# Editing a minibinder against an IS200/IS605 family transposase

The target is an IS200/IS605 family transposase from a Chloroflexota bacterium.

Target sequence: MGNERVYGHVTFHPYQRSEALWEEVEDYFYELAADVATRLGFEIIEMVAMPDHVHLLLCMPPWLKVVDVIGQIKGYSARRILQGYPELRGDMKSPGFWAAGYHFVRHTEASLPKVLRYIETQKARGGLE

Starting binder sequence: QEYEAEKLQTKEELESVLEYAKRYGEKDKFARFVYHEFFGFSEDATQDEIIARLEEYVEEKPQ

Here is the predicted structure of the unmutated complex.
């Protein structure tokens, strides 16, 4: 019936929390995440990549499984980033670009503004440098 | 008080939060923000306190 949208915030980071998300890789990640959103039919409300981690604020229909959405974002972006920037493999003896796991927490519309303000604060701080 | 993050999460999602806390719950600034603002931990809660409480939440979840 009128099913509730699922809101959540996820973070994950490159293997060993390396600072692999520099300017060009960051921009490419944004494109890749947007591609996944289009293909699976969810919305990215906000995304911020810092050199050593990413934040995504997601809104999805309730029939999408969170594990599948995040798995597609991580798997697709890892493959494309390493294809586009093979020099990142130079220091890797790891199984992939991203560290295993992620931190996902569901939110409500009521709790969402506090998360958005936190992310905006991080972007302003990063932008000042 | 109506919003309590542990009640909103599925058991699988709480298990993921617990695993993340075990790895990064001492130093990850965003994770600590989430523990404080949405799970109700004090800002100076130790990693061990966070893990212990999250384990209780996981055990309390049906499936």
């Amino acid at each position: 019936m009128g099913n509730e949208r699922v809101y959540g915030h996820v973070t994950f980071h490159p293997y060993q929390r390396s600072e692999a998300l520099w300017e060009e890789v960051e921009d490419y990640f944004y494109e890749l995440a947007a591609d996944v959103a289009t293909r699976l039919g969810f919305e990215i409300i906000e995304m911020v990549a810092m050199p050593d981690h990413v934040h995504l604020l997601l809104c999805m229909p309730p029939w999408l499984k969170v594990v599948d959405v995040i798995g597609q974002i991580k798997g697709y972006s890892a493959r494309r980033i390493l294809q586009g920037y093979p020099e990142l493999r130079g220091d890797m003896k790891s199984p992939g670009f991203w560290a295993a796991g992620y931190h996902f927490v569901r939110h409500t519309e009521a709790s969402l503004p506090k998360v958005l303000r936190y992310i905006e604060t991080q972007k302003a701080r990063g932008g000042l440098e | 008080q109506e919003y309590e993050a542990e009640k909103l999460q599925t058991k699988e999602e709480l298990e993921s939060v617990l695993e993340y806390a075990k790895r990064y719950g001492e130093k990850d600034k965003f994770a600590r923000f989430v523990y404080h603002e949405f799970f109700g931990f004090s800002e100076d809660a130790t990693q061990d306190e966070i893990i212990a409480r999250l384990e209780e939440y996981v055990e309390e979840k049906p499936q």

Every structure and effect described here comes from a computer prediction, and none from a measurement.

## F38Q

What happens when Phe38, in the binder's second helix, becomes glutamine?

The mutant is predicted to bind more weakly than the parent sequence, meaning the best design so far. Phe38 rests against the target's His107, Ser111, Lys114 and Val115, whereas the mutant cannot be placed reliably. A polar amide is probably a poor substitute for that broad, nonpolar ring. Phe38 stays.

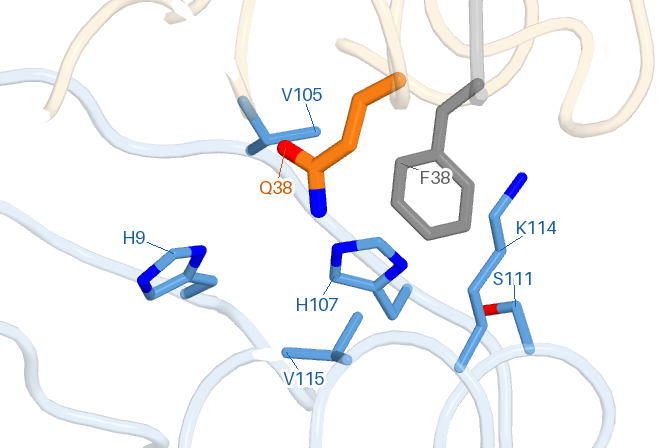
F38Q beside target His107, Ser111, Lys114 and Val115, with the old side chain gray, the new one orange and target residues blue. Here and below, any dashes link polar atoms that lie close in one sampled model; the text follows the consensus of the predictions, so the two can differ.

## Q9M

Can methionine stand in for Gln9, in the binder's opening loop?

Q9M is expected to hurt badly. Gln9 lies against target Val105 and Arg106 and hydrogen-bonds to the Arg106 backbone. The mutant has no dependable binding pose, perhaps because methionine offers similar length without the polar amide. The edit is dropped.

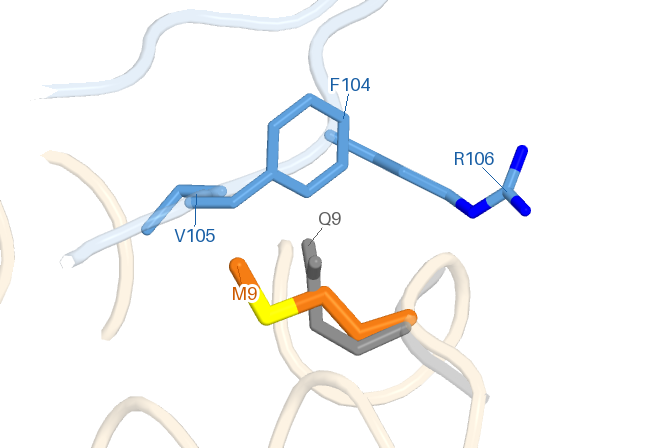
Q9M overlaid on the parent's pose, near target Phe104, Val105 and Arg106.

## E37R

What does reversing the charge of Glu37, in the binder's second helix, do?

Predicted binding becomes much weaker. Glu37 leans on target Lys114 and forms a salt bridge with it. The mutant's position is uncertain, but arginine would presumably replace that attraction with repulsion. Glu37 is retained.

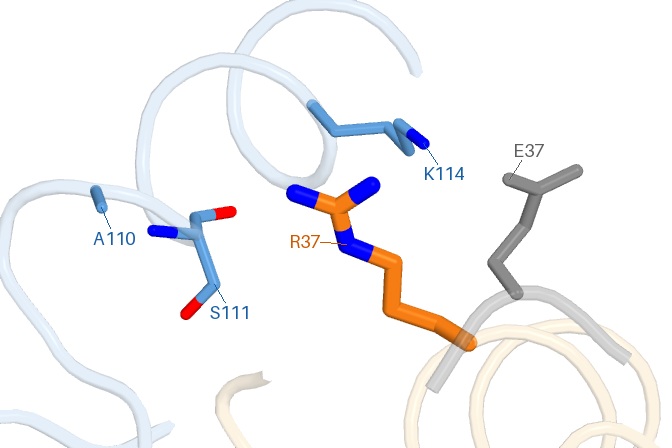
E37R superimposed on the parent's pose, with target Ala110, Ser111 and Lys114.

## Q9Y

How does tyrosine fare at binder position 9?

This mutant is predicted to bind far more weakly, and no convincing complex emerges. Tyrosine can form hydrogen bonds, but its rigid ring may not fit where glutamine meets target Val105 and Arg106. Together with Q9M, this suggests a need for a slender, polar side chain, and Gln9 remains.

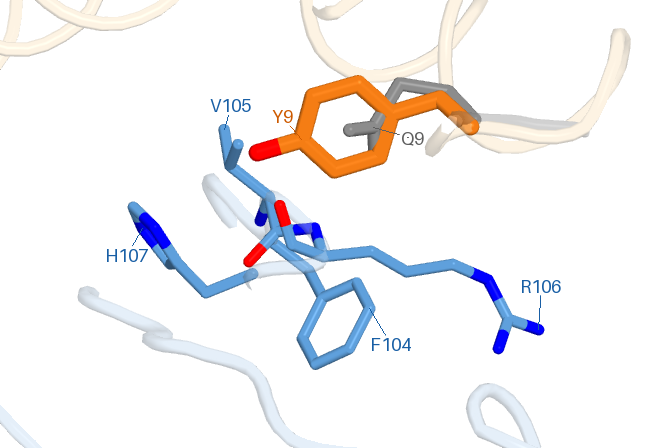
Q9Y laid onto the parent's pose, alongside target Phe104 through His107.

## A31G

Does it matter if Ala31, in the binder's second helix, loses its methyl group?

Yes, the edit is expected to hurt severely. Ala31 only grazes target His103, so that contact hardly explains why the mutant lacks a reliable pose. Glycine's flexibility may unsettle a helix that carries several interface residues. Alanine stays.

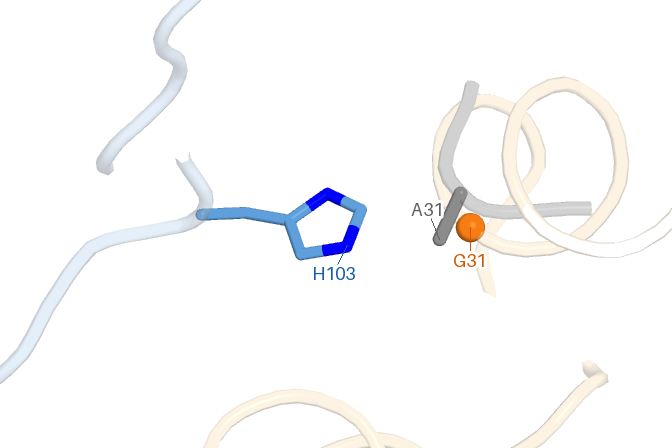
A31G next to target His103.

## V34T

What follows from giving Val34, in the binder's second helix, a hydroxyl in place of one methyl?

The mutant is predicted to bind much more tightly. Val34 packs against target His103 and Val105, while Thr34 hydrogen-bonds to His103. Elsewhere, binder Tyr20 gains contact with target His13, binder Phe30 reaches target Thr11, and binder Tyr24 bonds to the target's Ala100 backbone. Binder Ser16 loses its bond to the target's Tyr102 backbone.

Threonine probably suits this spot because it keeps valine's shape while giving the histidine a polar partner. V34T joins the parent sequence.

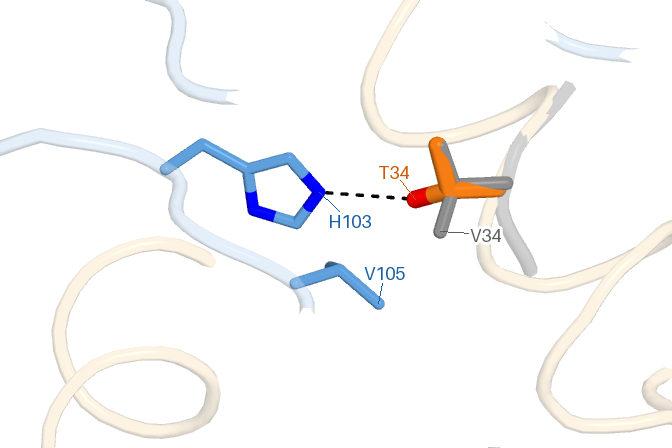
V34T with target His103 and Val105.

## T10V

What about the opposite exchange, threonine to valine, at position 10 in the binder's opening loop?

A large drop in binding is predicted. Both side chains merely brush target Arg106, so local contacts do not explain it. Farther away, binder Phe30 and Ala31 lose their packing on target His103, and Phe30 also leaves target Val115, though binder Tyr3, Ser16 and Thr34 gain contacts. The hydroxyl may help shape the binder's own loop. Thr10 is kept.

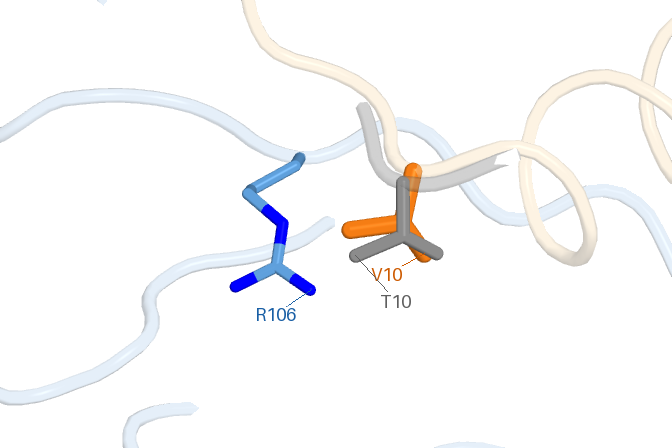
T10V near target Arg106.

## Y20E

Can glutamate take the place of Tyr20 in the binder's first helix?

Y20E is expected to hurt greatly. The tyrosine lies against target His13, Tyr102 and His103, and the mutant finds no trustworthy pose. A smaller, charged side chain probably cannot supply the flat surface that suits these three rings. Tyr20 remains.

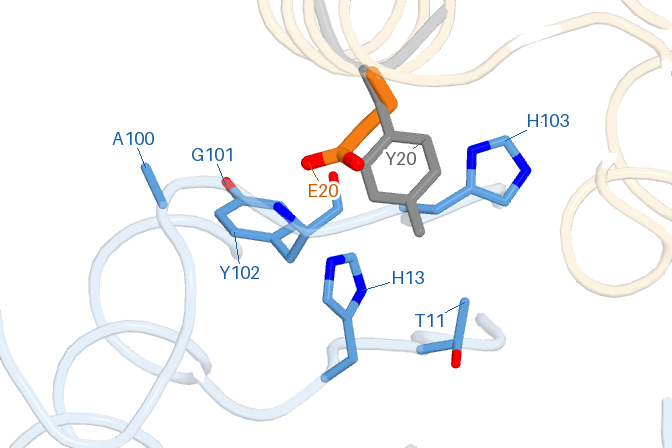
Y20E overlaid on the parent's pose, among target residues including His13, Tyr102 and His103.

## V17I

What does one extra carbon do at Val17, in the binder's first helix?

It is expected to help. Val17 only skims target His103, Phe104 and Val105, whereas Ile17 packs against His103. The longer nonpolar side chain seems to close a small gap, although binder Phe30 loses contact with target Val115. V17I is carried forward.

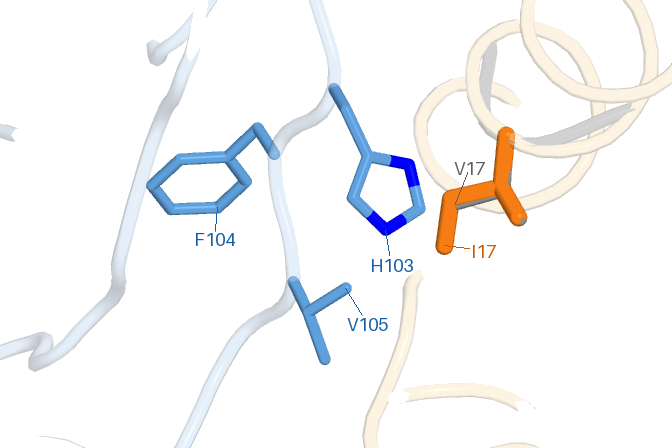
V17I facing target His103, Phe104 and Val105.

## S16N

How does asparagine compare with the neighbouring Ser16 on that binder helix?

The mutant is predicted to bind more tightly. Ser16 hardly reaches target Tyr102, while Asn16 both rests against it and hydrogen-bonds to its backbone. The amide's extra reach probably restores the link that disappeared with V34T. Binder Ile17 no longer packs on target His103, but S16N enters the parent sequence.

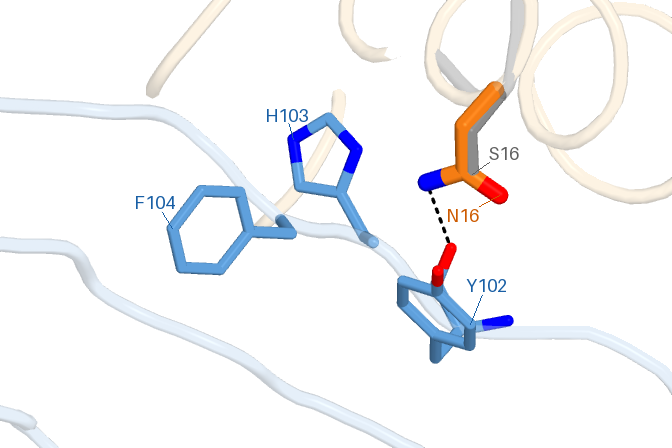
S16N beside target Tyr102, His103 and Phe104.

## Y24K

What if Tyr24, in the binder's first helix, becomes lysine?

Binding is predicted to be far weaker. Tyr24 packs on target His13 and bonds to the Ala100 backbone, while Lys24 makes only glancing contact with His13. The salt bridge from binder Asp28 to target Arg17 also disappears, as do contacts from binder Tyr20 to target His13 and from binder Phe30 to target Thr11.

Binder Ile17 and Thr34 gain contact with target Val105, apparently without compensating. The ring may hold this whole edge of the interface in place, and Tyr24 stays.

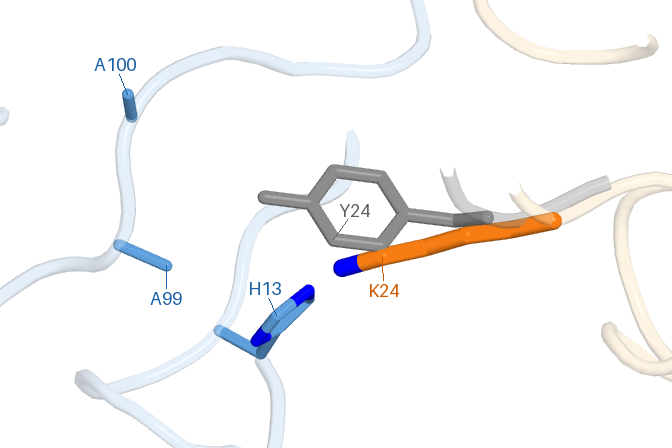
Y24K with target His13, Ala99 and Ala100.

## F33W

How does a larger ring fare at Phe33, in the binder's second helix?

Predicted binding is essentially unchanged. Phe33 packs on target Tyr118, and Trp33 extends the contact to Lys114 and Val115, while binder Ile17 regains target His103. More contact does not necessarily mean a better design, and the edit is not adopted.

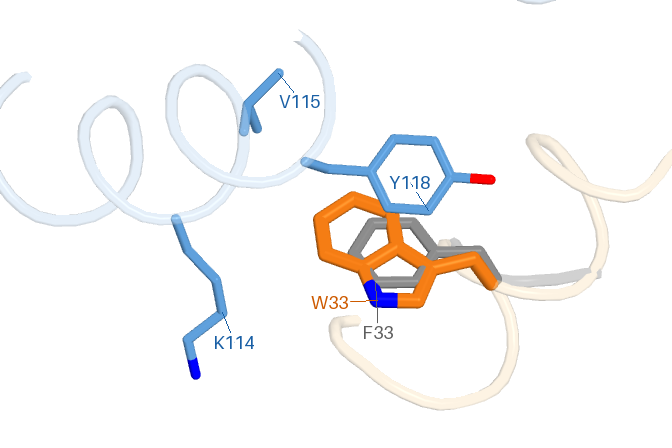
F33W against target Lys114, Val115 and Tyr118.

## K27N

What happens when Lys27, in the loop between the binder's first two helices, becomes asparagine?

The mutant is expected to bind about as well as the parent sequence. Neither residue makes lasting contact with the target, which probably explains why the charge is dispensable. The parent keeps Lys27.

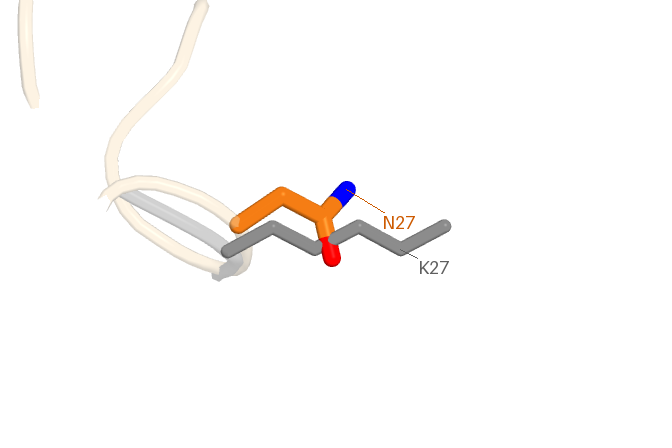
K27N, with no target residue near enough to draw.

## F33Y

Does adding a hydroxyl to binder Phe33 make a difference?

No real difference is predicted. Tyrosine rests on target Tyr118 just as phenylalanine does. With the tryptophan result, this suggests that any of the three rings can serve here. Phe33 is left in place.

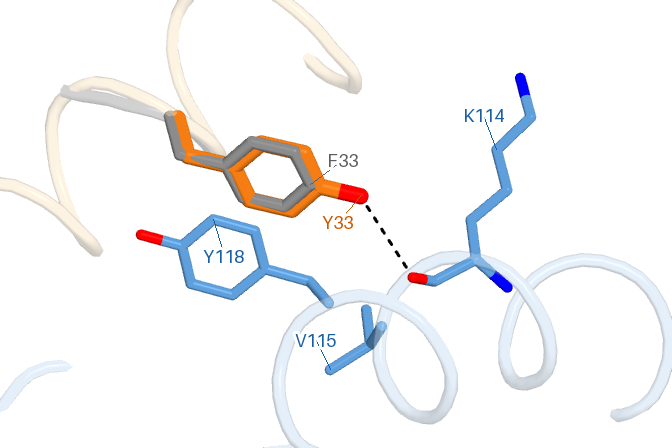
F33Y near target Lys114, Val115 and Tyr118.

## Y57I

What is the effect of replacing Tyr57, in the binder's third helix, with isoleucine?

The edit is expected neither to help nor to hurt. Both residues lack steady contact with the target. Binder Ile17 picks up target His103 and binder Tyr20 picks up target Gly101, to no evident benefit, so Tyr57 stays.

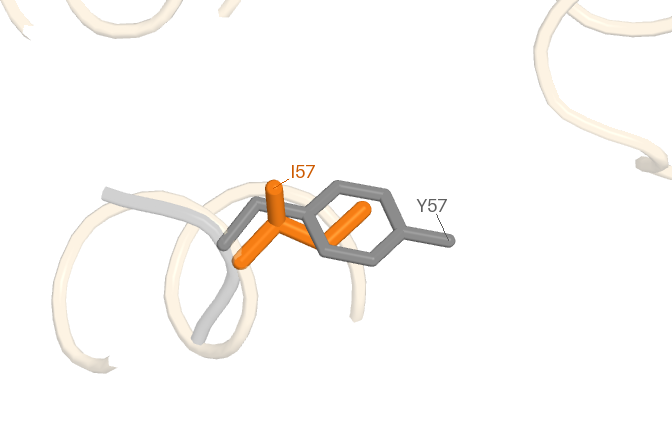
Y57I, with no target residue within drawing range.

## K29R

Is arginine interchangeable with Lys29 in the binder's second helix?

Roughly so, as predicted binding holds steady. Lys29 touches target Glu129, whereas Arg29 sits near the similarly charged target Arg125. That looks unfavourable, but these flexible side chains may contribute little either way. The edit is not taken up.

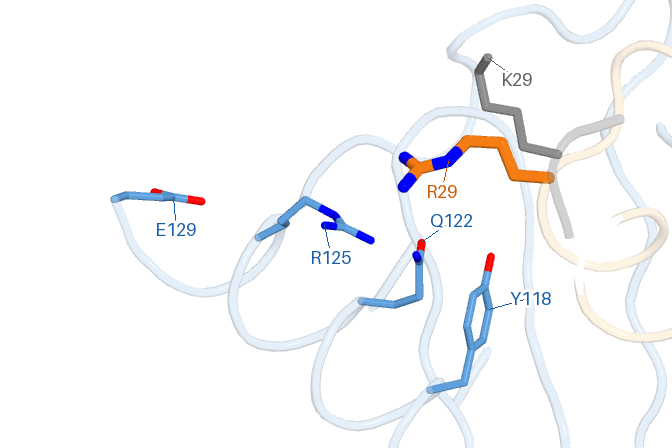
K29R with target Tyr118, Gln122, Arg125 and Glu129.

## A31Q

How does the longer glutamine do in place of binder Ala31?

This mutant is predicted to bind more weakly. In the current parent sequence Ala31 packs on target His103, and Gln31 does too. However, binder Thr34 loses its hydrogen bond to that histidine, and binder Asp28 loses its salt bridge to target Arg17, despite new contacts from binder Ile17 and Tyr20.

Glutamine may crowd its neighbours. Given the glycine result, the position seems to need something small that also supports a helix, and Ala31 is retained.

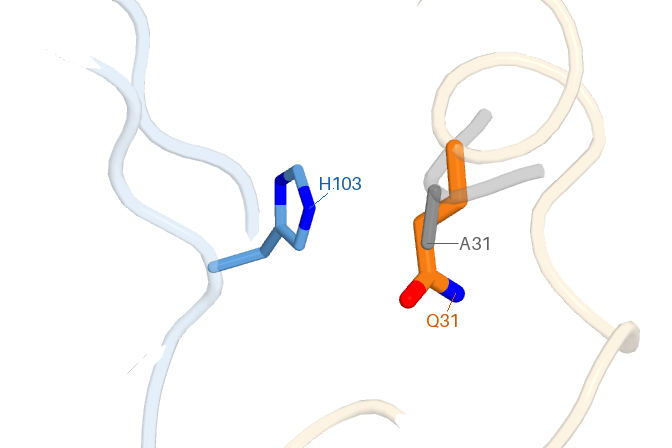
A31Q beside target His103.

## F38K

What comes of putting lysine at binder position 38?

F38K is expected to hurt substantially. Phe38 now contacts target His107, Lys114 and Val115, of which Lys38 keeps only His107. Binder Thr34 also trades its hydrogen bond to target His103 for simple packing. As with glutamine, losing the nonpolar ring is the likely cause, perhaps compounded by a positive charge near target Lys114. Phe38 remains.

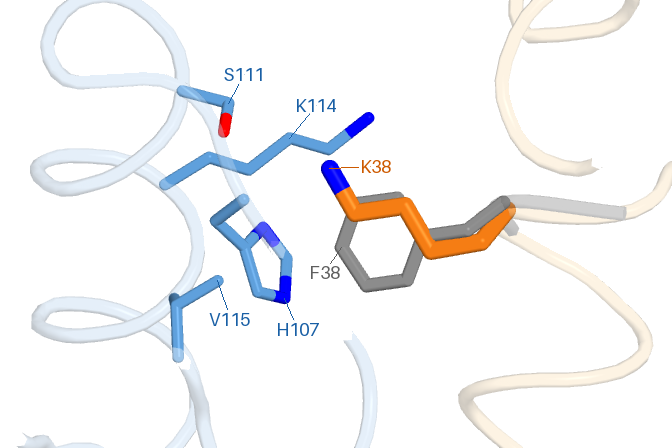
F38K among target His107, Ser111, Lys114 and Val115.

## Y3F

What happens if Tyr3, in the binder's opening loop, loses its hydroxyl?

Binding is predicted to stay about the same. Tyr3 hydrogen-bonds to target His107 and the Arg106 backbone, and packs against His107 and Ser111. Phe3 keeps only the packing, so those bonds seem to add little, perhaps because water can replace them. The parent sequence is unchanged.

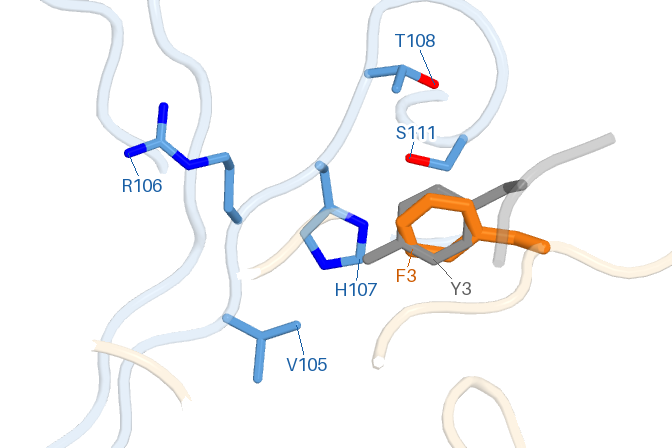
Y3F with target Arg106, His107, Thr108 and Ser111.

## The resulting design

The best design overall combines V34T, V17I and S16N. It has a confidently modelled interface and is predicted to bind much more tightly than the starting binder.

Final binder sequence: QEYEAEKLQTKEELENILEYAKRYGEKDKFARFTYHEFFGFSEDATQDEIIARLEEYVEEKPQ

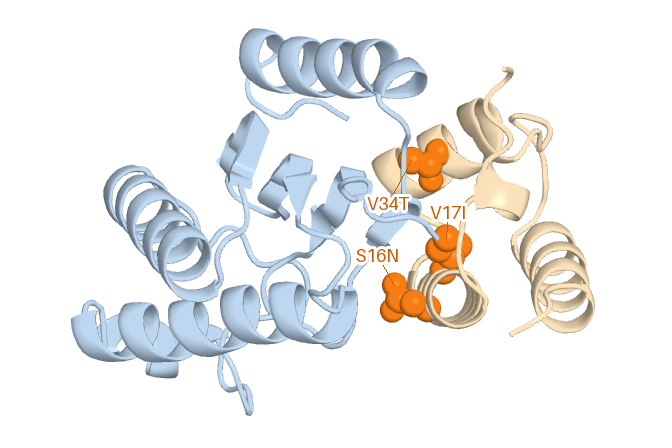
The whole final complex, with the target pale blue, the binder pale orange and the side chains changed by V34T, V17I and S16N as orange spheres.

## What does this target want from a binder?

Along the target's stretch from Tyr102 to Arg106, the predictions favor closely fitted side chains. These are threonine at binder position 34 to hydrogen-bond with His103, asparagine at 16 to reach the Tyr102 backbone, and glutamine at 9 beside Val105 and Arg106. Isoleucine is favored at 17, although its contact with His103 comes and goes, and alanine at 31.

Around this centre, they favor aromatic rings on the binder: Tyr20 and Tyr24 by target His13, and Phe38 against target His107, Lys114 and Val115. Binder position 37 appears to need an acid opposite target Lys114. Binder Phe30 and the salt bridges from binder Glu13 and Asp28 to target Arg106 and Arg17, respectively, also feature in the modelled interface, but are not tested by direct edits.

Binder positions 3 and 33 accept the other rings tried, and 27, 29 and 57 each tolerate the one edit made there. The predictions argue against charged replacements for the rings at 20, 24 and 38, glutamine at 38, a positive charge at 37, and methionine or tyrosine at 9. They also disfavor glycine or glutamine at 31 and valine at 10, two positions where a light touch on the target conceals a strong preference.